# Mutating a minibinder against an Achromobacter HPt domain-containing protein

The target is an HPt domain-containing protein from an unclassified Achromobacter.

Target sequence: MDADEDSSAGSRDRRTRANVFPKAILVAMRQATDASCGVISRALITHDPEAIWRELHALCGGLLSLGSVELAELCKGLQHVLREEGIEVFAGLWPALRAELMETLDALPAAQDDDVSS

Starting minibinder sequence: ESRLRRYLRRYGRRRPADEDWDGYFERTYRVLSAARRDGLLDMSPAEIREFVIEAFRRAREEYEANGFYDDAQ

Predicted structure:
Amino acid sequence: MDADEDSSAGSRDRRTRANVFPKAILVAMRQATDASCGVISRALITHDPEAIWRELHALCGGLLSLGSVELAELCKGLQHVLREEGIEVFAGLWPALRAELMETLDALPAAQDDDVSS
Amino acid sequence: ESRLRRYLRRYGRRRPADEDWDGYFERTYRVLSAARRDGLLDMSPAEIREFVIEAFRRAREEYEANGFYDDAQ
Repeated sequence: MDADEDSSAGSRDRRTRANVFPKAILVAMRQATDASCGVISRALITHDPEAIWRELHALCGGLLSLGSVELAELCKGLQHVLREEGIEVFAGLWPALRAELMETLDALPAAQDDDVSS
Repeated sequence: ESRLRRYLRRYGRRRPADEDWDGYFERTYRVLSAARRDGLLDMSPAEIREFVIEAFRRAREEYEANGFYDDAQ
């Protein structure tokens, strides 16, 4: 009597554990992330490190809420750079983090079939 | 691996002894509440609160599972 009810097709089992967010949540969080990136870029132009700090903190929390612990750690790393090494060093690193954020948001498990946002 | 990721990994591997979990919660709740007011999100305030609570509970558990940030050290 051998009932195989436990783990089998591992790639298929990963689907049952994927974080699947309601589409409206992903849209809202993507909009908030994009807005924060815009604030940071403008704050670099206006030399406003307090605004940069606040938006990095917001990005970190948003990424954690979406399950992206690794990117949240990168945001914390950039907060450290801003405070300890200054806004000019931060400015040199910011475009790369922004690119990582965009790639991660595009990779989140979203519901299919919505061609309006991507 | 980009220079940014390699450089920042040195700082991002440690977690401050006291993460601002309350601040993260407040900001995320505010973002979703605004989306609700704008008609982008069809969830009640209670449903939003429960989503945010669960999201940060999972994030905290992932930090603990990946290795402890010895905030007691």

Every structure and effect described here is a computed prediction, not a measurement.

## The central helix and its neighbours

Step 1 introduces L8F and T28P into the starting binder, the first reference, and is predicted to be severely damaging. L8 lay against target L74, G77 and L78, and T28 against target M29, but the variant cannot be placed reliably. Phenylalanine may crowd the first site, and proline probably disrupts binder helix 2.

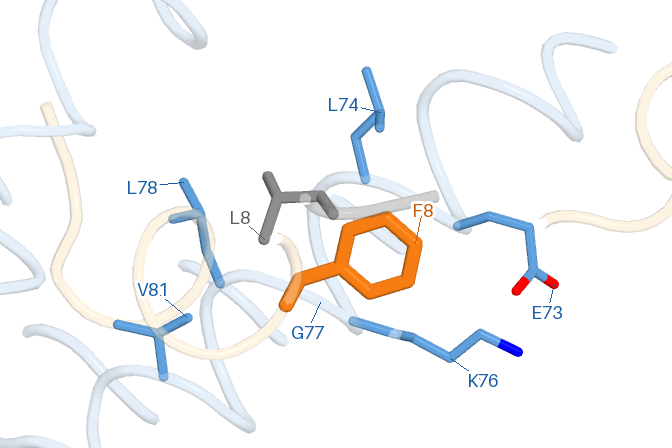
L8F overlaid on the earlier pose near target L74, G77 and L78, with the old side chain gray, the new one orange and target residues blue. Only one of the repeated predictions is pictured each time, with dashes for its possible hydrogen bonds; the discussion ignores those that don't recur across predictions.

Step 2, G23S with L41F, is expected to reduce affinity sharply. G23 had no consistent partner, while the loop residue L41 rested on target A24 and I25. An aromatic ring may fit poorly there, but with no trustworthy model of the complex, the cause remains open.

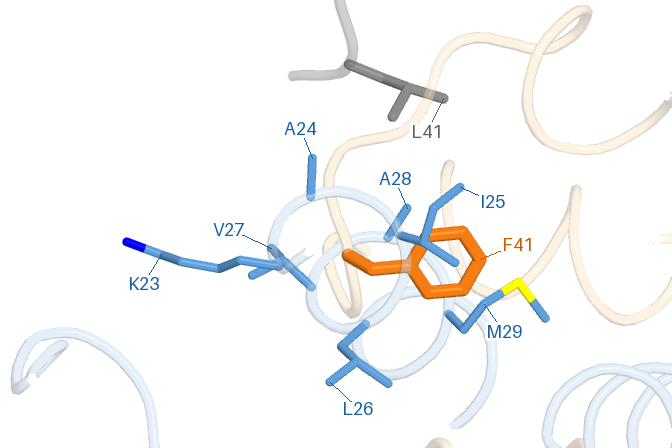
L41F overlaid on the earlier pose near target A24 and I25.

Step 3 combines R15Y and T28E and is predicted to be highly damaging. R15, in a loop, only grazed target K76. No dependable binding mode emerges, although replacing T28 with a charged residue beside nonpolar target M29 is a plausible liability.

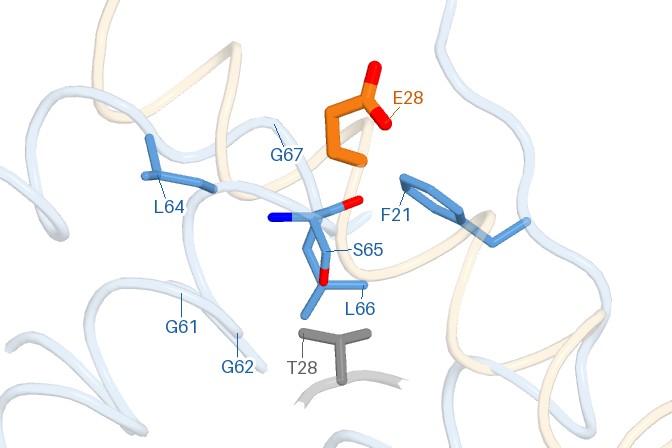
T28E overlaid on the earlier pose near target G61, G62 and S65.

In step 4, R15L and Y24W are predicted to be tolerated, with little net change. L15 reaches target L64, and binder R13 meets target E73. W24 keeps the tyrosine's contacts with target H57, C60, G61 and L64 and adds hydrogen bonds to H57, suggesting room for a larger aromatic with a donor group. The reference is unchanged.

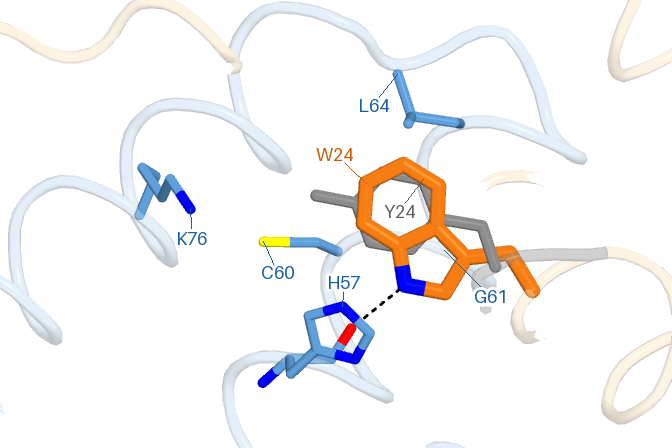
Y24W beside target H57, C60, G61 and L64.

Step 5, P16V with T28V, is expected to enhance affinity. Loop residue P16 had no regular contact, whereas V16 brushes target K76. V28 keeps target M29 and adds S65. Valine has threonine's shape with a methyl in place of the hydroxyl, which may suit this site better, though the benefit cannot be assigned to either mutation alone. This variant becomes the reference.

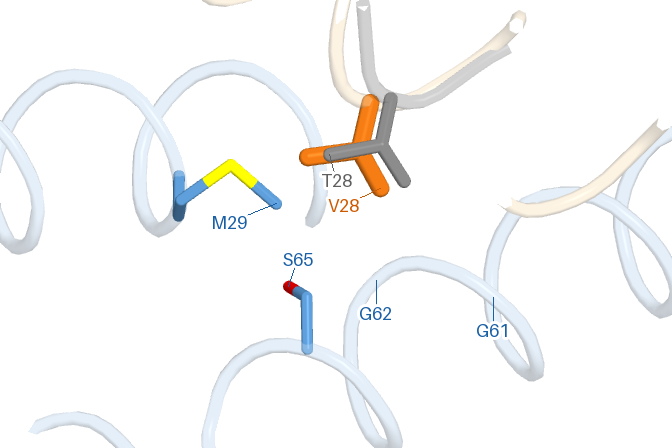
T28V beside target M29 and S65.

## Helix ends and the surface around target I25

For step 6, S2L and D20Y are expected to reduce affinity greatly. S2, near the binder's N terminus, loses its hydrogen bond to target E100. At the start of helix 2, D20 was hydrogen-bonded to target H57, while Y20 lies against target K76 instead. Giving up these polar interactions for bulkier groups may account for the loss.

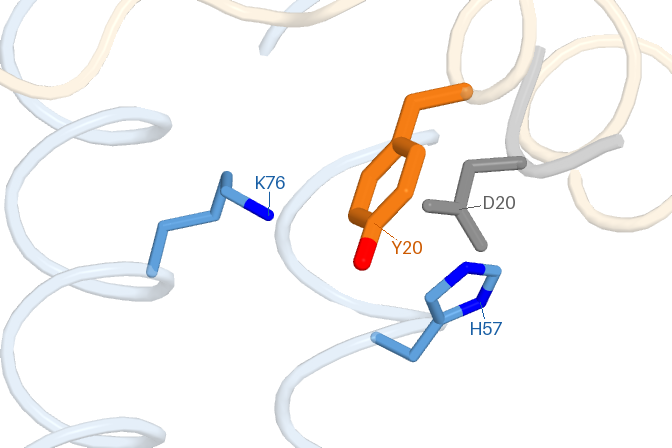
D20Y with target H57 and K76.

Step 7 makes V31I and A35L in helix 2, a pair predicted to be strongly damaging. I31 extends from target A32 to A28 and Q31, and L35 reaches target A24, where alanine only skimmed A28. However, the binder moves, and its S2, R5 and Y11 lose interactions with target E100, L74 and E85, respectively. Added bulk at one end seems to unseat the other.

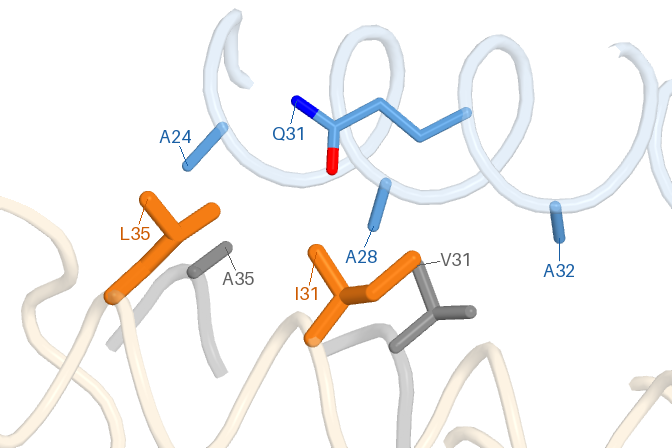
V31I and A35L near target A24, A28, Q31 and A32, with the old binder overlaid on the new pose.

Step 8, A35D with A59I, is also expected to reduce affinity steeply, and it yields no credible arrangement of the complex. A35 sat at the edge of target A28, and A59, in helix 3, against target L64. Aspartate brings charge to a nonpolar spot, and isoleucine may need more room than is available.

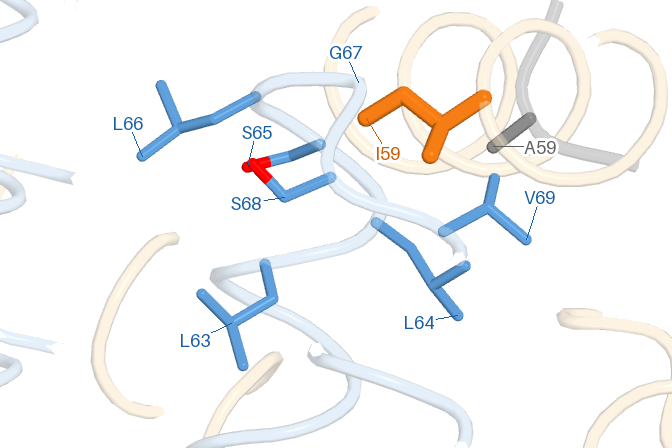
A59I overlaid on the earlier pose near target L64, S65 and V69.

In step 9, Y24F and F51R are predicted to be very damaging. F24 keeps target G61 and L64 and gains S65, but leaves H57 and C60. F51, in helix 3, covered target F21 and I25, whereas R51 turns to target V20. The binder repositions, and its L41 and M43 leave target A24 and I25. Arginine probably suits this hydrophobic patch poorly, but Y24F may contribute too.

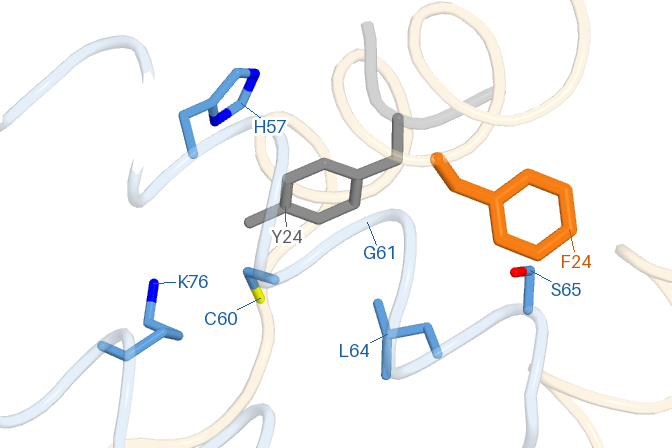
Y24F among target H57, C60, G61, L64 and S65.

Step 10 pairs L32K with A35S and is expected to reduce affinity drastically. L32 lay across target I25 and M29, with A35 near target A28. The variant's position is too uncertain to read contacts from, but both mutations add polarity facing a hydrophobic surface, where burying lysine should be especially costly.

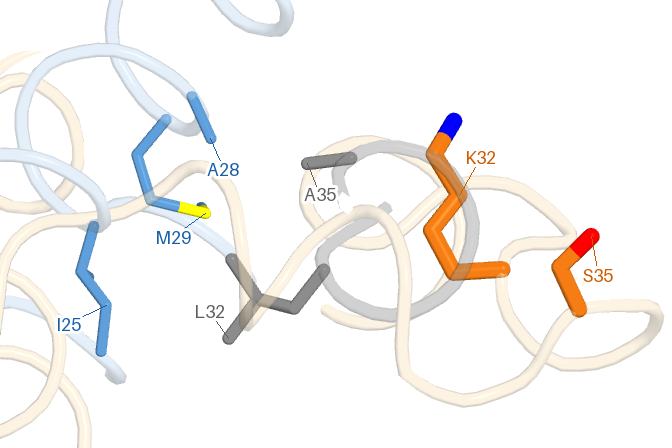
L32K and A35S overlaid on the earlier pose near target I25, A28 and M29.

## Helix 1 and the aromatic contacts

Step 11, L8A with G23A, is predicted to be advantageous. A8 keeps target L74 but releases G77 and L78, and A23, like the glycine, is only marginally in contact with target H57. Binder Y7 now lies against target E85 and V89, and Y11 against E84. The hydrogen bonds from binder S2 to target E100 and Y7 to E85 disappear, as does the salt bridge from R27 to E55. A smaller residue 8 may let helix 1 settle differently, while alanine may stabilize helix 2. This variant becomes the reference.

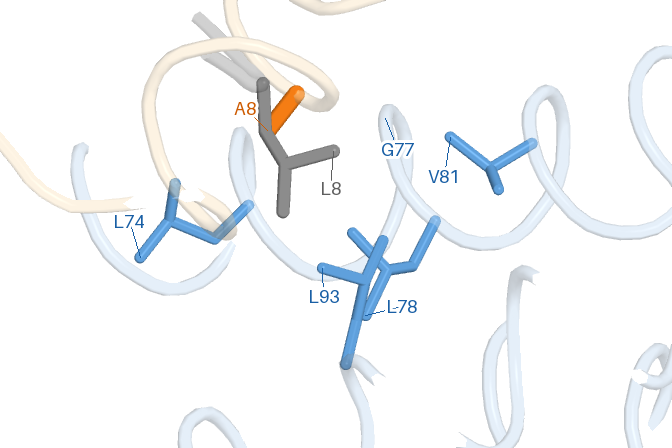
L8A beside target L74, G77 and L78.

In step 12, V16Y and Y63F are expected to reduce affinity substantially. In the reference, V16 touches target K76, and Y63, in helix 3, touches target E73. Extra loop bulk or removal of a hydroxyl near charged residues could be responsible, but no reliable complex is available to distinguish them.

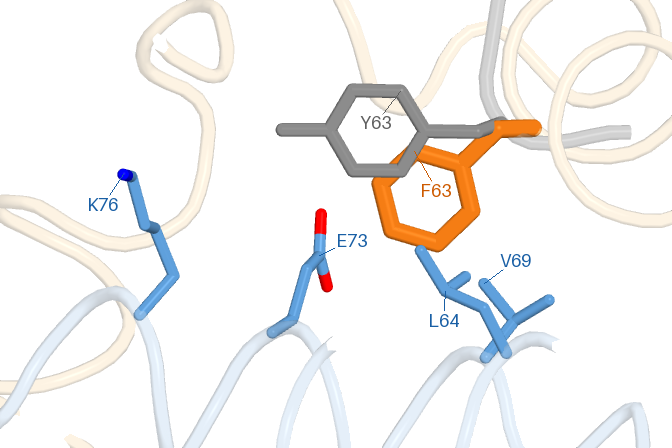
Y63F near target L64, V69, E73 and K76.

Step 13, R36A with F51M, is predicted to be seriously damaging. Neither residue at binder position 36 engages the target consistently. M51 keeps target I25 but exchanges F21 for P22, and the binder shifts, drawing its Y24 away from target H57, C60 and L64. Together with step 9, this suggests that hydrophobicity alone may not replace the ring at position 51.

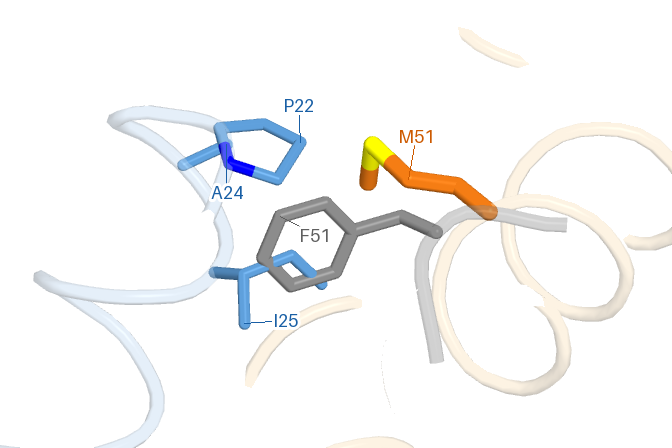
F51M near target P22, A24 and I25, with the old binder overlaid on the new pose.

Step 14 applies W21I and Y24F, which are expected to reduce affinity markedly. I21 still meets target L64, as the tryptophan did. F24, however, abandons target H57, C60 and L64 for M29, A58 and G62, keeping only G61. As the binder slides, its R27 and V28 lose target S36 and S65, so these aromatics may help hold helix 2 in register.

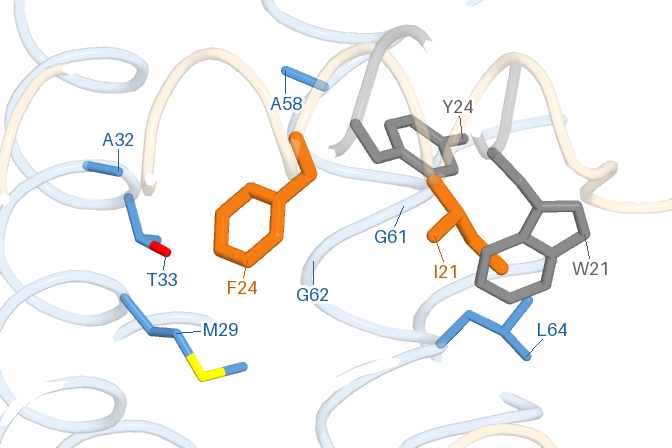
Y24F and W21I near target M29, A58, G61, G62 and L64, with the old binder overlaid on the new pose.

In step 15, Y11F and Y63E are predicted to be highly damaging. F11 retains target H80, V81 and E84 but lacks the hydroxyl that bonded to E85. E63 leaves target E73 and scarcely reaches L64. Both the missing hydrogen bond and repulsion between the glutamates are plausible causes.

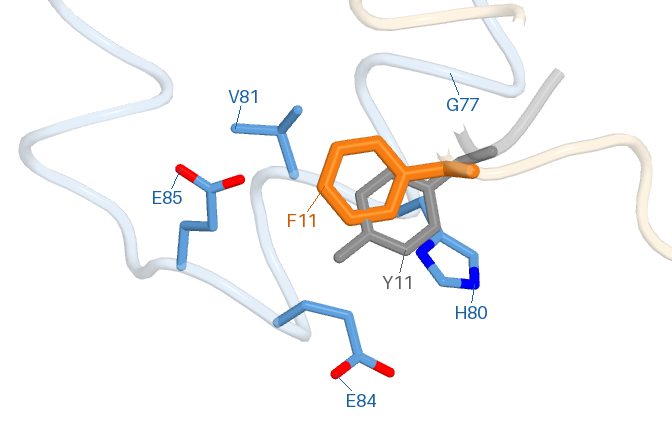
Y11F beside target H80, V81, E84 and E85.

Step 16, E19D with Y24F, is expected to reduce affinity by a wide margin. Binder position 19 has no lasting contact before or after, while F24 moves from the target H57 site to M29, A32 and G62. Every variant containing Y24F loses its contact with H57, whereas tryptophan kept it. This suggests a role for a polar group on the ring, although Y24F is never tested alone.

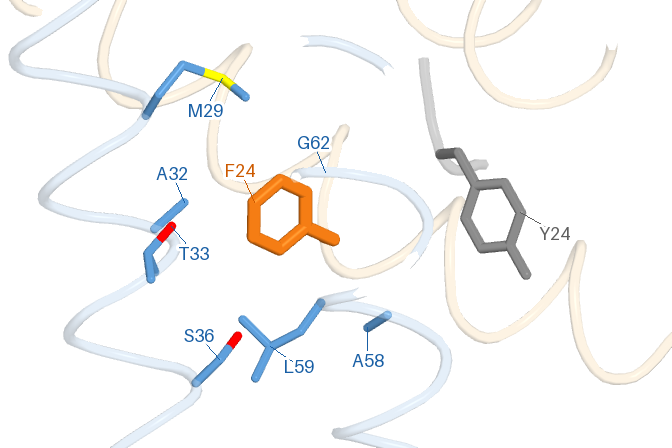
Y24F near target M29, A32 and G62, with the old binder overlaid on the new pose.

## The edges of the interface

Step 17, D20E with R27K, is predicted to be tolerated, leaving affinity about level. E20 trades the hydrogen bond to target H57 for a salt bridge with K76, which binder V16 no longer touches. K27 stays against target A58 but loses the bond to S36. Both charges are preserved, and gains and losses appear to balance. The reference stays the same.

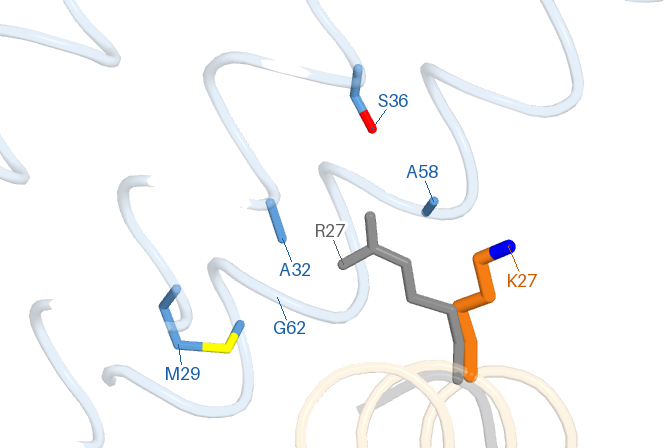
R27K near target S36 and A58.

In step 18, Y7L and L41E are expected to reduce affinity heavily. Y7 spanned target V81, E85, V89 and L93, of which leucine keeps only L93. E41 gives up the contact that L41 made with target A24. The binder reorients and its Y24 leaves the target H57 site, suggesting that these outer contacts help secure the centre.

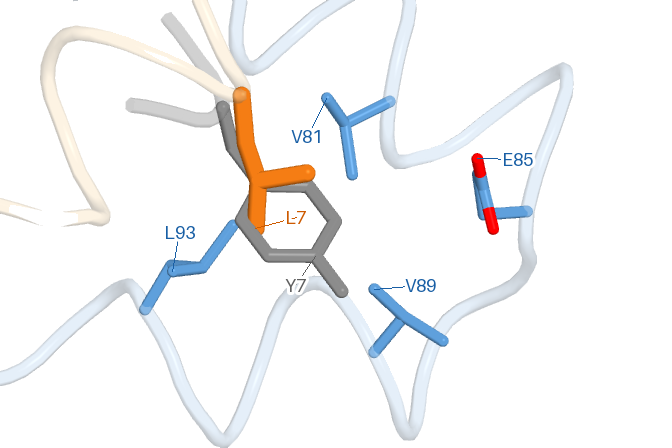
Y7L with target V81, E85, V89 and L93.

## The interface as a whole

The best design is the step 11 reference, which carries L8A, P16V, G23A and T28V. It is expected to bind more tightly than the starting design, and its interface is modelled with confidence.

Final sequence: ESRLRRYARRYGRRRVADEDWDAYFERVYRVLSAARRDGLLDMSPAEIREFVIEAFRRAREEYEANGFYDDAQ

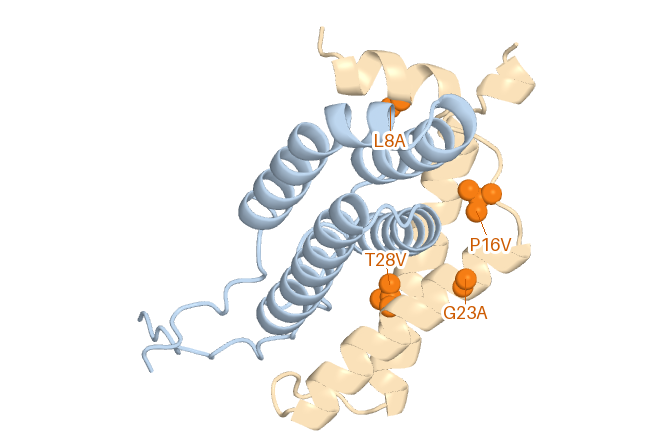
The final complex, with the target pale blue, the binder pale orange and the mutated side chains as orange spheres.

Because mutations come in pairs, the preferences at single positions are inferences. At the centre, the predictions favor an aromatic with a hydrogen-bond donor, tyrosine or tryptophan, at binder position 24 against target H57, C60, G61 and L64, with W21 alongside. They favor compact, nonpolar V28 and V31, and hydrophobic L32, L41 and F51 over the target surface around A24, I25 and M29.

In binder helix 1, the predictions favor Y7 across target V81, V89 and L93, Y11 bonded to target E85, and a small residue at position 8. In helix 3, they favor keeping A59 against target L64 and Y63 beside target E73. Binder positions 20 and 27 accept replacements of like charge.

The predictions disfavor proline within helix 2, charges facing the hydrophobic patch, extra bulk at binder positions 31, 35 and 59, and removal of the hydroxyls from the interface tyrosines.